# Reading a nanobody interface, side chain by side chain

Let's begin with the surface our binder covers. It is mostly helical, with some loop alongside, and it mixes aromatic, polar and charged side chains. It belongs to a DUF4913 domain-containing protein from the Rhodococcus erythropolis group.

Here is the target: MSFDEEPTADEEPTIDPAFDSVDAFVEGWLSNIINRRINDKNGLKWDPCWWRYPEVDARLTALWWAWETARATVDDGSAMSNWWIHHCDPHMRVLLDADTGPMSGTREDGTWRGHGPLPYEPRPDSDPNQLEQP

And here is our starting binder, a nanobody of 121 residues: DVQLQESGGGSVQAGGSLTLSCTASGLTFGGGLMGWYRQAPGKERELIATIFQSGRTTYKDSVQGRFIITRDNTGDNTKSTVTLQMNRLKPEDTAVYYCNTFDAIKLEPTWGQGTRVTVSS

A model of the two together, with the target as the first chain:
Amino acid sequence: MSFDEEPTADEEPTIDPAFDSVDAFVEGWLSNIINRRINDKNGLKWDPCWWRYPEVDARLTALWWAWETARATVDDGSAMSNWWIHHCDPHMRVLLDADTGPMSGTREDGTWRGHGPLPYEPRPDSDPNQLEQP
Amino acid sequence: DVQLQESGGGSVQAGGSLTLSCTASGLTFGGGLMGWYRQAPGKERELIATIFQSGRTTYKDSVQGRFIITRDNTGDNTKSTVTLQMNRLKPEDTAVYYCNTFDAIKLEPTWGQGTRVTVSS
């Protein structure tokens, strides 16, 4: 468990995180607390090397900070419940989805490298001569 | 509730070894993340070693290669013993050593009472 020292008197109050990285959060708490049917024929999909998927890494990082904020919220006893319902559940519904999720093609042999990026074409410049109205 | 007891502290000559032990009870799923901190006189408490439920370990640079953290779960997810083997001890390792775990339900750290280590030059 790693976190920074208390803030000094000259600094604004900050969250004192329980974990010093999203990796520590996932390994130290999240992966241990979530117990669901994973990687079987009819189960959800999760790659143990989750950190190599940009969307997974980004969503779990956001989820981690939301968790730290909820944990540090001492004047609202519903904060952690709201974290589960409003942050964790929606992210996990996307991340673990075996059909459409970012890890949906996970294979036991570790050879699947994720879905490709969104297709993109640059926005064309407007041409005033082609856009002029009658 | 999670309860932690440290033991194994004492006095040793520089270059010697000590083994600290931390017995934890009241854990959820084996305690998850567990670690050792130390606090030397007049200094702030510092994290020196961590062990995850997976068995993966991390170390502060000042103890890397000299200290070894291990854990032994009894097959009962409510209990664990964490050990810190301290080798090639130096006078600057003199401190009170604390075992720590993160309570996965209360979402807060739990600390032991500490065990004192004194390394004489």

Every structure and outcome we discuss is a computed prediction, with each design judged at its modelled interface rather than measured. Residues are numbered sequentially along each chain, without an antibody numbering scheme. Each trial mutates the best design so far, which we call the parent. Our first parent has no reliable predicted position on the target.

## Trial 1: L107Y

Introducing L107Y in CDR3 is predicted to raise binding to the target. With leucine here, we have no dependable complex to inspect. With tyrosine, the nanobody settles into place: the ring lies against the target's Trp29, Trp67, Arg71 and Met80, and the residue hydrogen-bonds to Trp84. A flat ring tipped with a hydroxyl plausibly suits this largely aromatic patch, since it offers both a nonpolar face and a polar group. We carry L107Y forward.

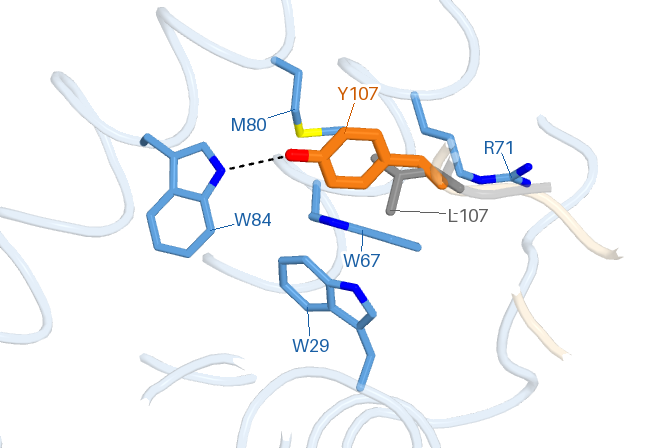
L107Y beside the target's Trp29, Trp67, Arg71, Met80 and Trp84, with the old side chain gray, the new one orange and target residues blue. Each close-up shows one of several predicted models, with close polar atoms joined by dashes; the text goes by what most predictions agree on, which may be fewer bonds.

## Trial 2: F52Y

With F52Y in CDR2, the binder is expected to bind much as before. Both rings rest on the target's Glu27 and Gly28, and the added hydroxyl finds no hydrogen-bond partner. Elsewhere, the binder's Phe29 loses contact with the target's Asn32. We keep the parent.

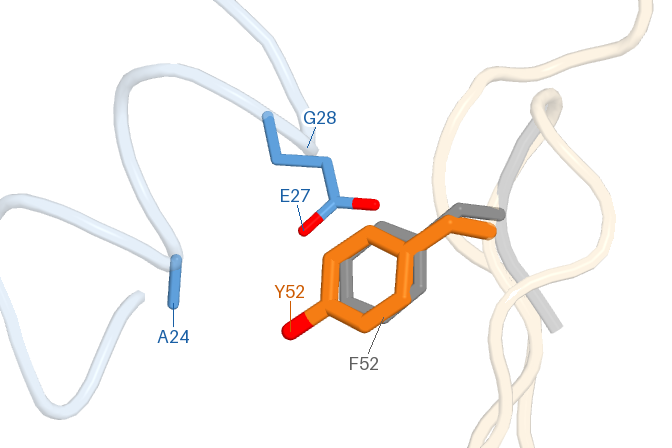
F52Y with the target's Ala24, Glu27 and Gly28.

## Trial 3: F102L

Against the target, the F102L variant performs worse than the parent in the prediction. Phe102, in CDR3, touches the target's Ala18, Phe19, Trp29, Trp67 and Arg71, sharing part of that surface with the binder's Tyr107. With leucine, the binder can no longer be placed reliably. The smaller side chain may cover too little of the patch to hold this particular parent in position. Phe102 stays.

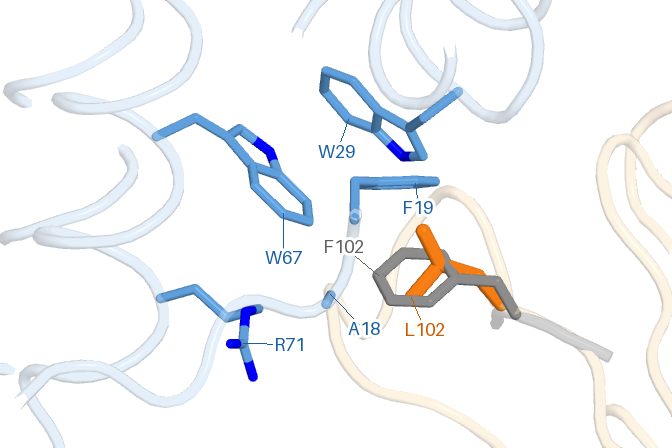
F102L among the target's Ala18, Phe19, Trp29, Trp67 and Arg71.

## Trial 4: G32S and F52R

Our model suggests that G32S and F52R together severely hinder recognition of the target. In the parent, Gly32 of CDR1 just grazes the target's Asn32, while Phe52 lies on Glu27 and Gly28. You might expect arginine to pair with that glutamate, but no trustworthy complex emerges. Serine could crowd a tight spot, or the ring could be missed; we cannot separate the two. We keep neither.

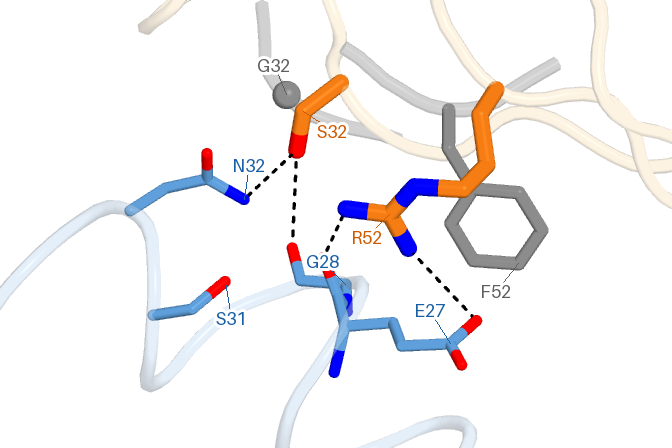
G32S and F52R near the target's Glu27, Gly28, Ser31 and Asn32.

## Trial 5: Y107W

Introducing Y107W is predicted to lower binding sharply. Tyrosine's packing against the target's Trp29, Trp67, Arg71 and Met80, and its hydrogen bond to Trp84, give way to an uncertain placement. Tryptophan is aromatic too, but it is bulkier and has no hydroxyl, so shape and polar geometry probably matter here. The parent stands.

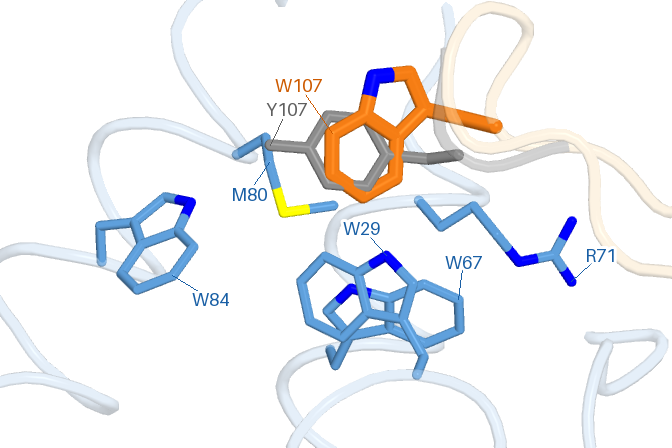
Y107W with the target's Trp29, Trp67, Arg71, Met80 and Trp84.

## Trial 6: F102S

With F102S, the binder may well bind far less avidly, according to the prediction. Serine is small and polar, a poor substitute for a ring reaching from the target's Ala18 and Phe19 to Trp29, Trp67 and Arg71. The complex becomes unreliable, and the penalty exceeds leucine's, which suggests a need for nonpolar bulk. We retain phenylalanine.

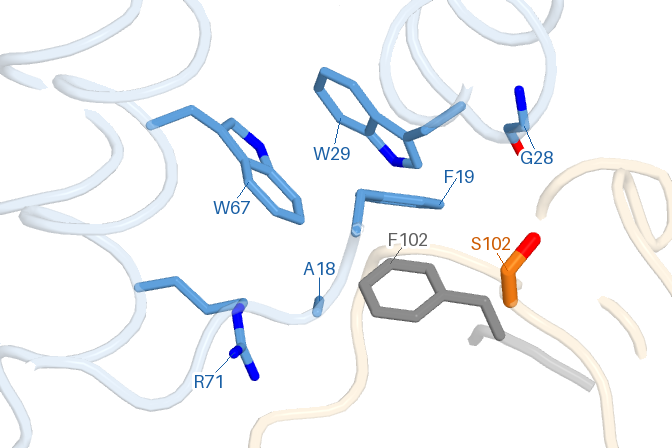
F102S laid onto the earlier design's pose, with the target's Ala18, Phe19, Gly28, Trp29, Trp67 and Arg71.

## Trial 7: Y107N

The Y107N variant fares far worse than the parent in the calculation, with no convincing binding arrangement. Asparagine can form hydrogen bonds, but it is probably too short to reach the target's Trp84 as tyrosine does. It also has no ring to lay against Trp29, Trp67, Arg71 and Met80. We set it aside.

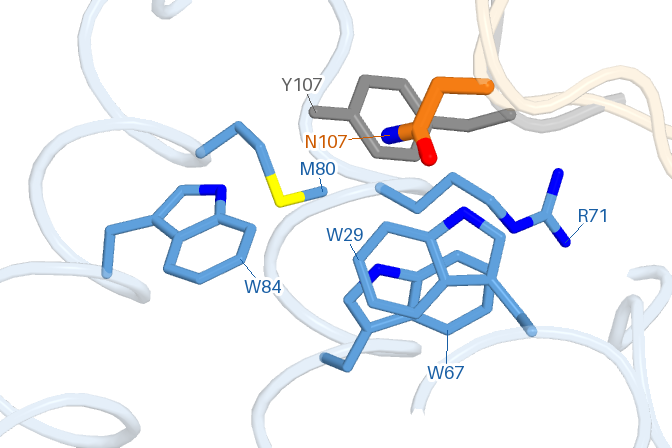
Y107N with the target's Trp29, Trp67, Arg71, Met80 and Trp84.

## Trial 8: F29L and F102D

Our model suggests that combining F29L and F102D greatly impairs recognition. The parent's Phe29, in CDR1, leans on the target's Asn32, and its Phe102 sits in the aromatic patch. The variant has no dependable position. Burying aspartate's charge beside the target's Phe19, Trp29 and Trp67 would likely be costly, even with Arg71 nearby, but F29L may contribute too. Both are dropped.

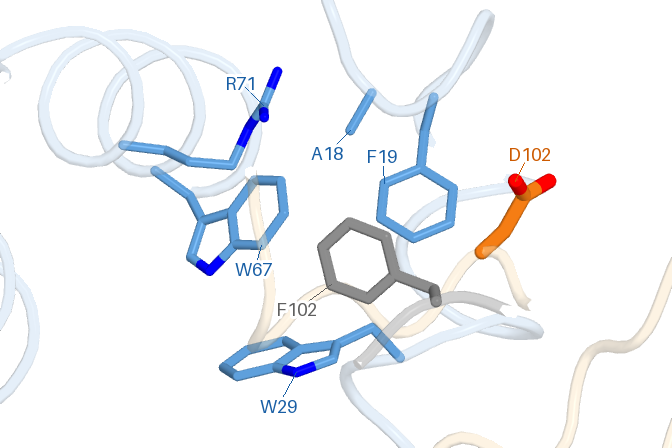
F102D laid onto the earlier design's pose, with the target's Ala18, Phe19, Trp29, Trp67 and Arg71.

## Trial 9: Y107R

Introducing Y107R is expected to weaken binding substantially. Arginine can stack on tryptophans, yet we get no credible complex in place of tyrosine's packing and its bond to the target's Trp84. A flexible, positively charged side chain would sit near the target's own Arg71, which may be part of the trouble. Tyr107 stays.

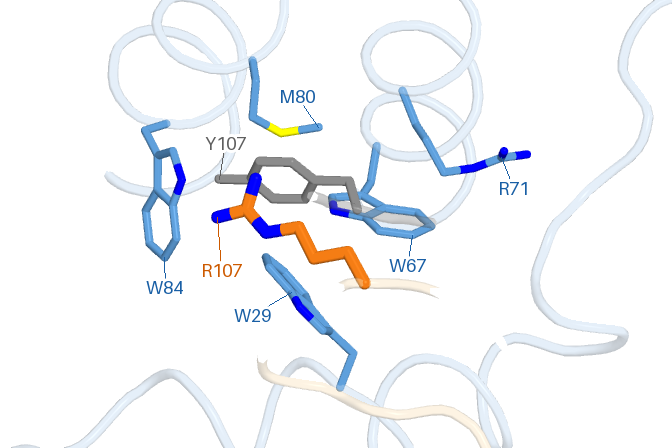
Y107R with the target's Trp29, Trp67, Arg71, Met80 and Trp84.

## Trial 10: F29N

With F29N, the binder is predicted to bind more avidly. Phenylalanine simply rests against the target's Asn32. The binder's new Asn29 hydrogen-bonds to that residue through its backbone, while its side chain bonds to the backbone of Asn32 and also to the target's Asn35.

Notice how different this part of the surface is. It offers amides, and an amide that can both donate and accept hydrogen bonds seems a better partner than a nonpolar ring. F29N joins L107Y in the new parent.

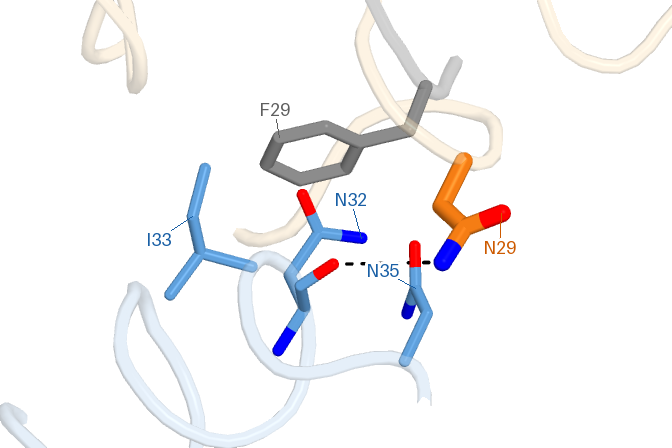
F29N beside the target's Asn32, Ile33 and Asn35.

## Trial 11: R56K and F102L

The variant carrying R56K and F102L performs on par with the parent in the prediction. In CDR2, lysine preserves arginine's salt bridge to the target's Glu27. Leu102 keeps contact with Trp29 and Trp67 and picks up Phe19, but gives up Ala18 and Arg71. Meanwhile, the binder's Leu33 gains a backbone-to-backbone hydrogen bond with the target's Gly28, and its Ser54 loses a hydrogen bond to Glu27.

Recall that F102L alone hurt the earlier parent. Perhaps the binder's Asn29 now steadies the complex enough to tolerate it, although R56K could also play a part. With no gain, the parent is unchanged.

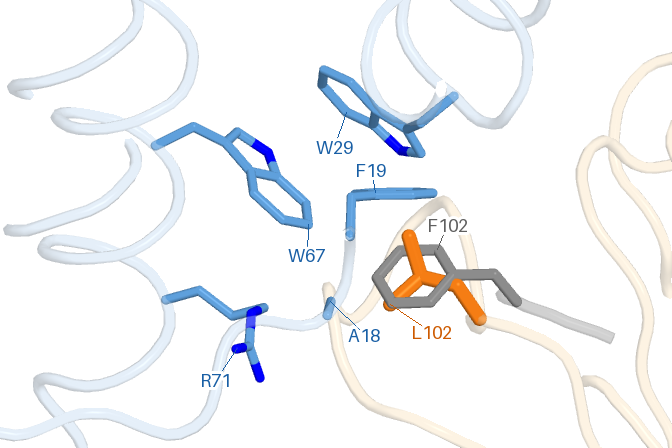
F102L among the target's Ala18, Phe19, Trp29, Trp67 and Arg71.

## Trial 12: Y107H

Our model suggests that Y107H strongly hinders recognition, leaving the binder's placement in doubt. Histidine offers a ring and hydrogen bonding, but it is shorter and more polar than tyrosine. It probably cannot both cover the target's Trp29, Trp67, Arg71 and Met80 and reach Trp84. We keep tyrosine.

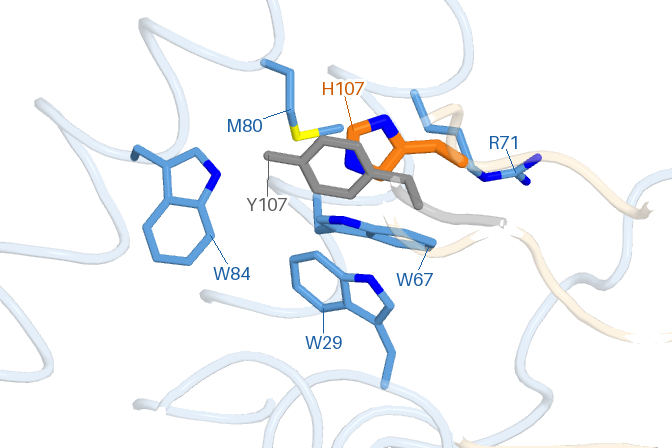
Y107H with the target's Trp29, Trp67, Arg71, Met80 and Trp84.

## Trial 13: G32Q

Introducing G32Q is predicted to reduce binding steeply. The binder's Gly32 only brushes the target's Gly28 and Asn32, yet with glutamine there is no reliable complex. Such light contacts do not explain the loss. There may be no room for a side chain, or CDR1 may need glycine's backbone freedom; either would also fit the earlier pair containing G32S. Glycine stays.

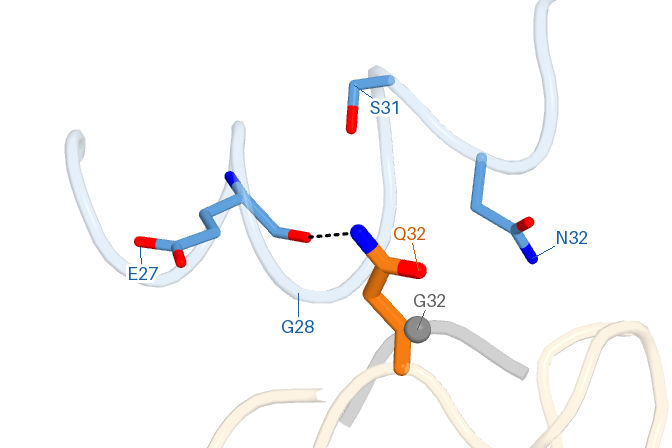
G32Q near the target's Glu27, Gly28, Ser31 and Asn32.

## Trial 14: S54T

With S54T in CDR2, the binder is expected to bind just about as before. Serine and threonine both carry a hydroxyl, and both hydrogen-bond to the target's Glu27. The extra methyl group appears to make little difference, so we stay with the parent.

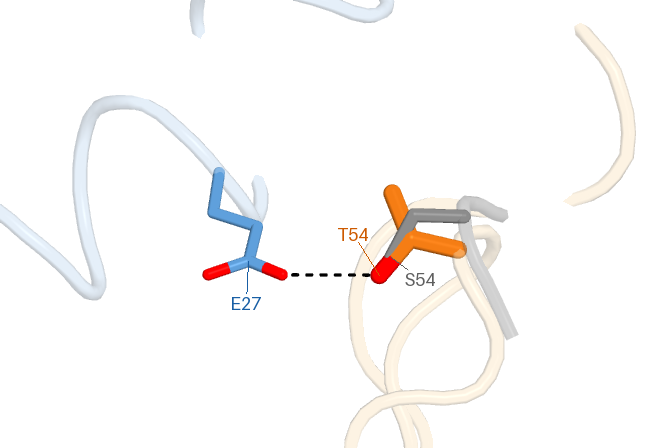
S54T beside the target's Glu27.

## Trial 15: G31D and F102M

The variant with G31D and F102M performs far worse than the parent in the calculation, and cannot be positioned with confidence. Gly31, in CDR1, lightly touches the target's Asn32, and aspartate would add bulk and charge there. Methionine replaces a rigid ring against the target's Ala18, Trp29, Trp67 and Arg71 with a flexible chain. Since leucine at 102 is tolerated alongside R56K, we should not assume methionine is the cause. Neither mutation is kept.

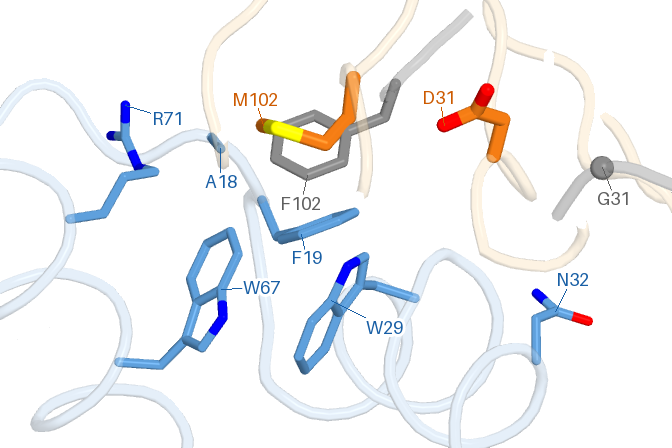
G31D and F102M with the target's Ala18, Phe19, Trp29, Asn32, Trp67 and Arg71.

## Trial 16: F52Y and R56H

Our model suggests that F52Y and R56H together enhance recognition. Tyr52 keeps phenylalanine's contacts with the target's Glu27 and Gly28 and extends to Ala24. His56 trades arginine's salt bridge with Glu27 for a hydrogen bond and packing against the same residue.

A close fit around that glutamate may be worth more than a charge pair. F52Y alone made little difference, but that was on an earlier parent, so the credit belongs to the pair. We carry both forward.

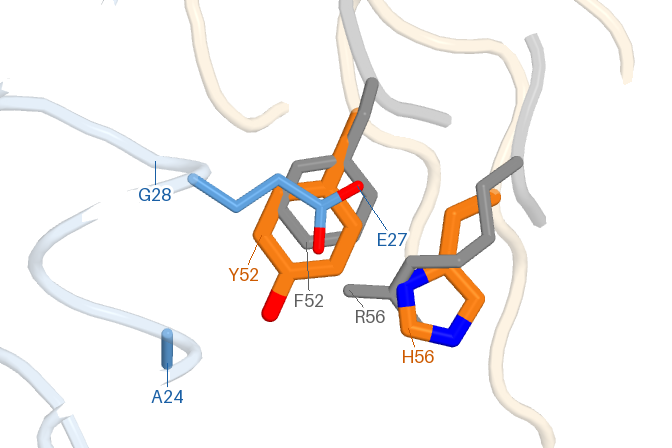
F52Y and R56H with the target's Ala24, Glu27 and Gly28.

## Trial 17: L33I

Introducing L33I in CDR1 is predicted to raise binding. Leucine touches the target's Phe19; isoleucine keeps that contact and adds Gly28. The two are the same size, but isoleucine branches nearer the backbone, which may help it fill the space that the target's glycine leaves open on the helix. This becomes the parent.

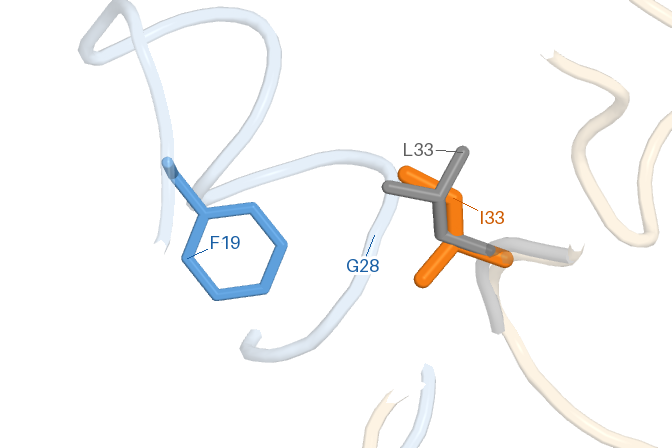
L33I beside the target's Phe19 and Gly28.

## Trial 18: Y107G and P109L

With Y107G and P109L, the binder is expected to bind far less avidly, and no dependable complex remains. In this parent, Tyr107 lies against the target's Trp29, Trp67, Arg71 and Met80, hydrogen-bonds to Trp84, and bonds to Arg71 through its backbone. Pro109, also in CDR3, only skims Arg71. Losing the tyrosine side chain is the likelier cause, given the other substitutions there, though replacing proline could also loosen the loop. We keep the parent.

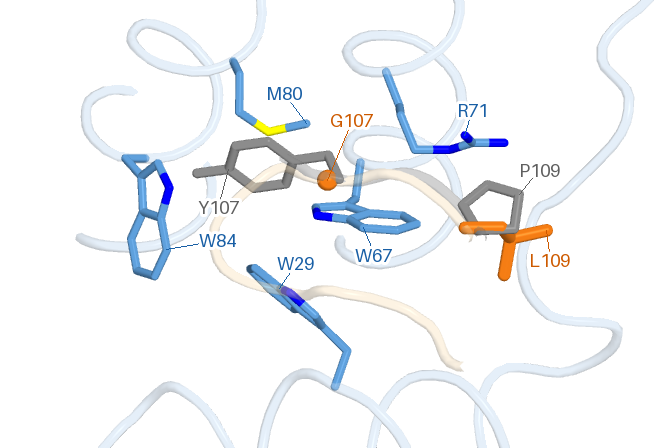
Y107G and P109L laid onto the earlier design's pose, with the target's Trp29, Trp67, Arg71, Met80 and Trp84.

## What this target wants from a binder

Our best design comes from trial 17 and carries F29N, L33I, F52Y, R56H and L107Y. Its predicted binding is far better than that of the starting design, although the modelled interface is only moderately confident.

Here is its sequence: DVQLQESGGGSVQAGGSLTLSCTASGLTNGGGIMGWYRQAPGKERELIATIYQSGHTTYKDSVQGRFIITRDNTGDNTKSTVTLQMNRLKPEDTAVYYCNTFDAIKYEPTWGQGTRVTVSS

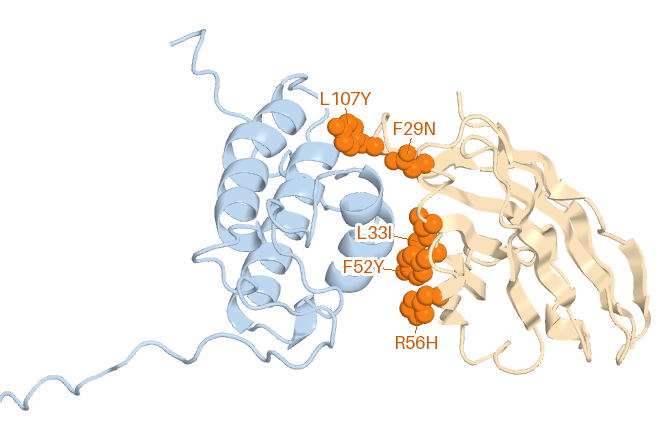
The whole final complex, with the target pale blue, the binder pale orange and side chains that differ from the start as orange spheres.

The predictions favor, first, a CDR3 that covers the aromatic patch around the target's Trp29 and Trp67. Binder position 107 calls for tyrosine, which packs there and hydrogen-bonds to Trp84. Position 102 calls for nonpolar bulk, with phenylalanine the safest choice and leucine tolerated only in one combination. Between them, the backbone of the binder's Ala104 hydrogen-bonds to the target's Trp29.

In CDR1, they favor asparagine at 29 to meet the target's Asn32 and Asn35, and isoleucine at 33 against Phe19 and Gly28. In CDR2, they favor Tyr52 together with His56, gathered around the target's Glu27, and a small hydroxyl-bearing residue at 54 that bonds to it as well. The binder's Gln53, which we never vary, hydrogen-bonds to the target's Asn32.

Finally, the predictions argue against replacing the binder's Tyr107, even with another aromatic, against a small polar residue at 102, and against enlarging its Gly32. Aspartate at 31 or 102 and arginine at 52 are suspect too, though we see each only alongside another mutation.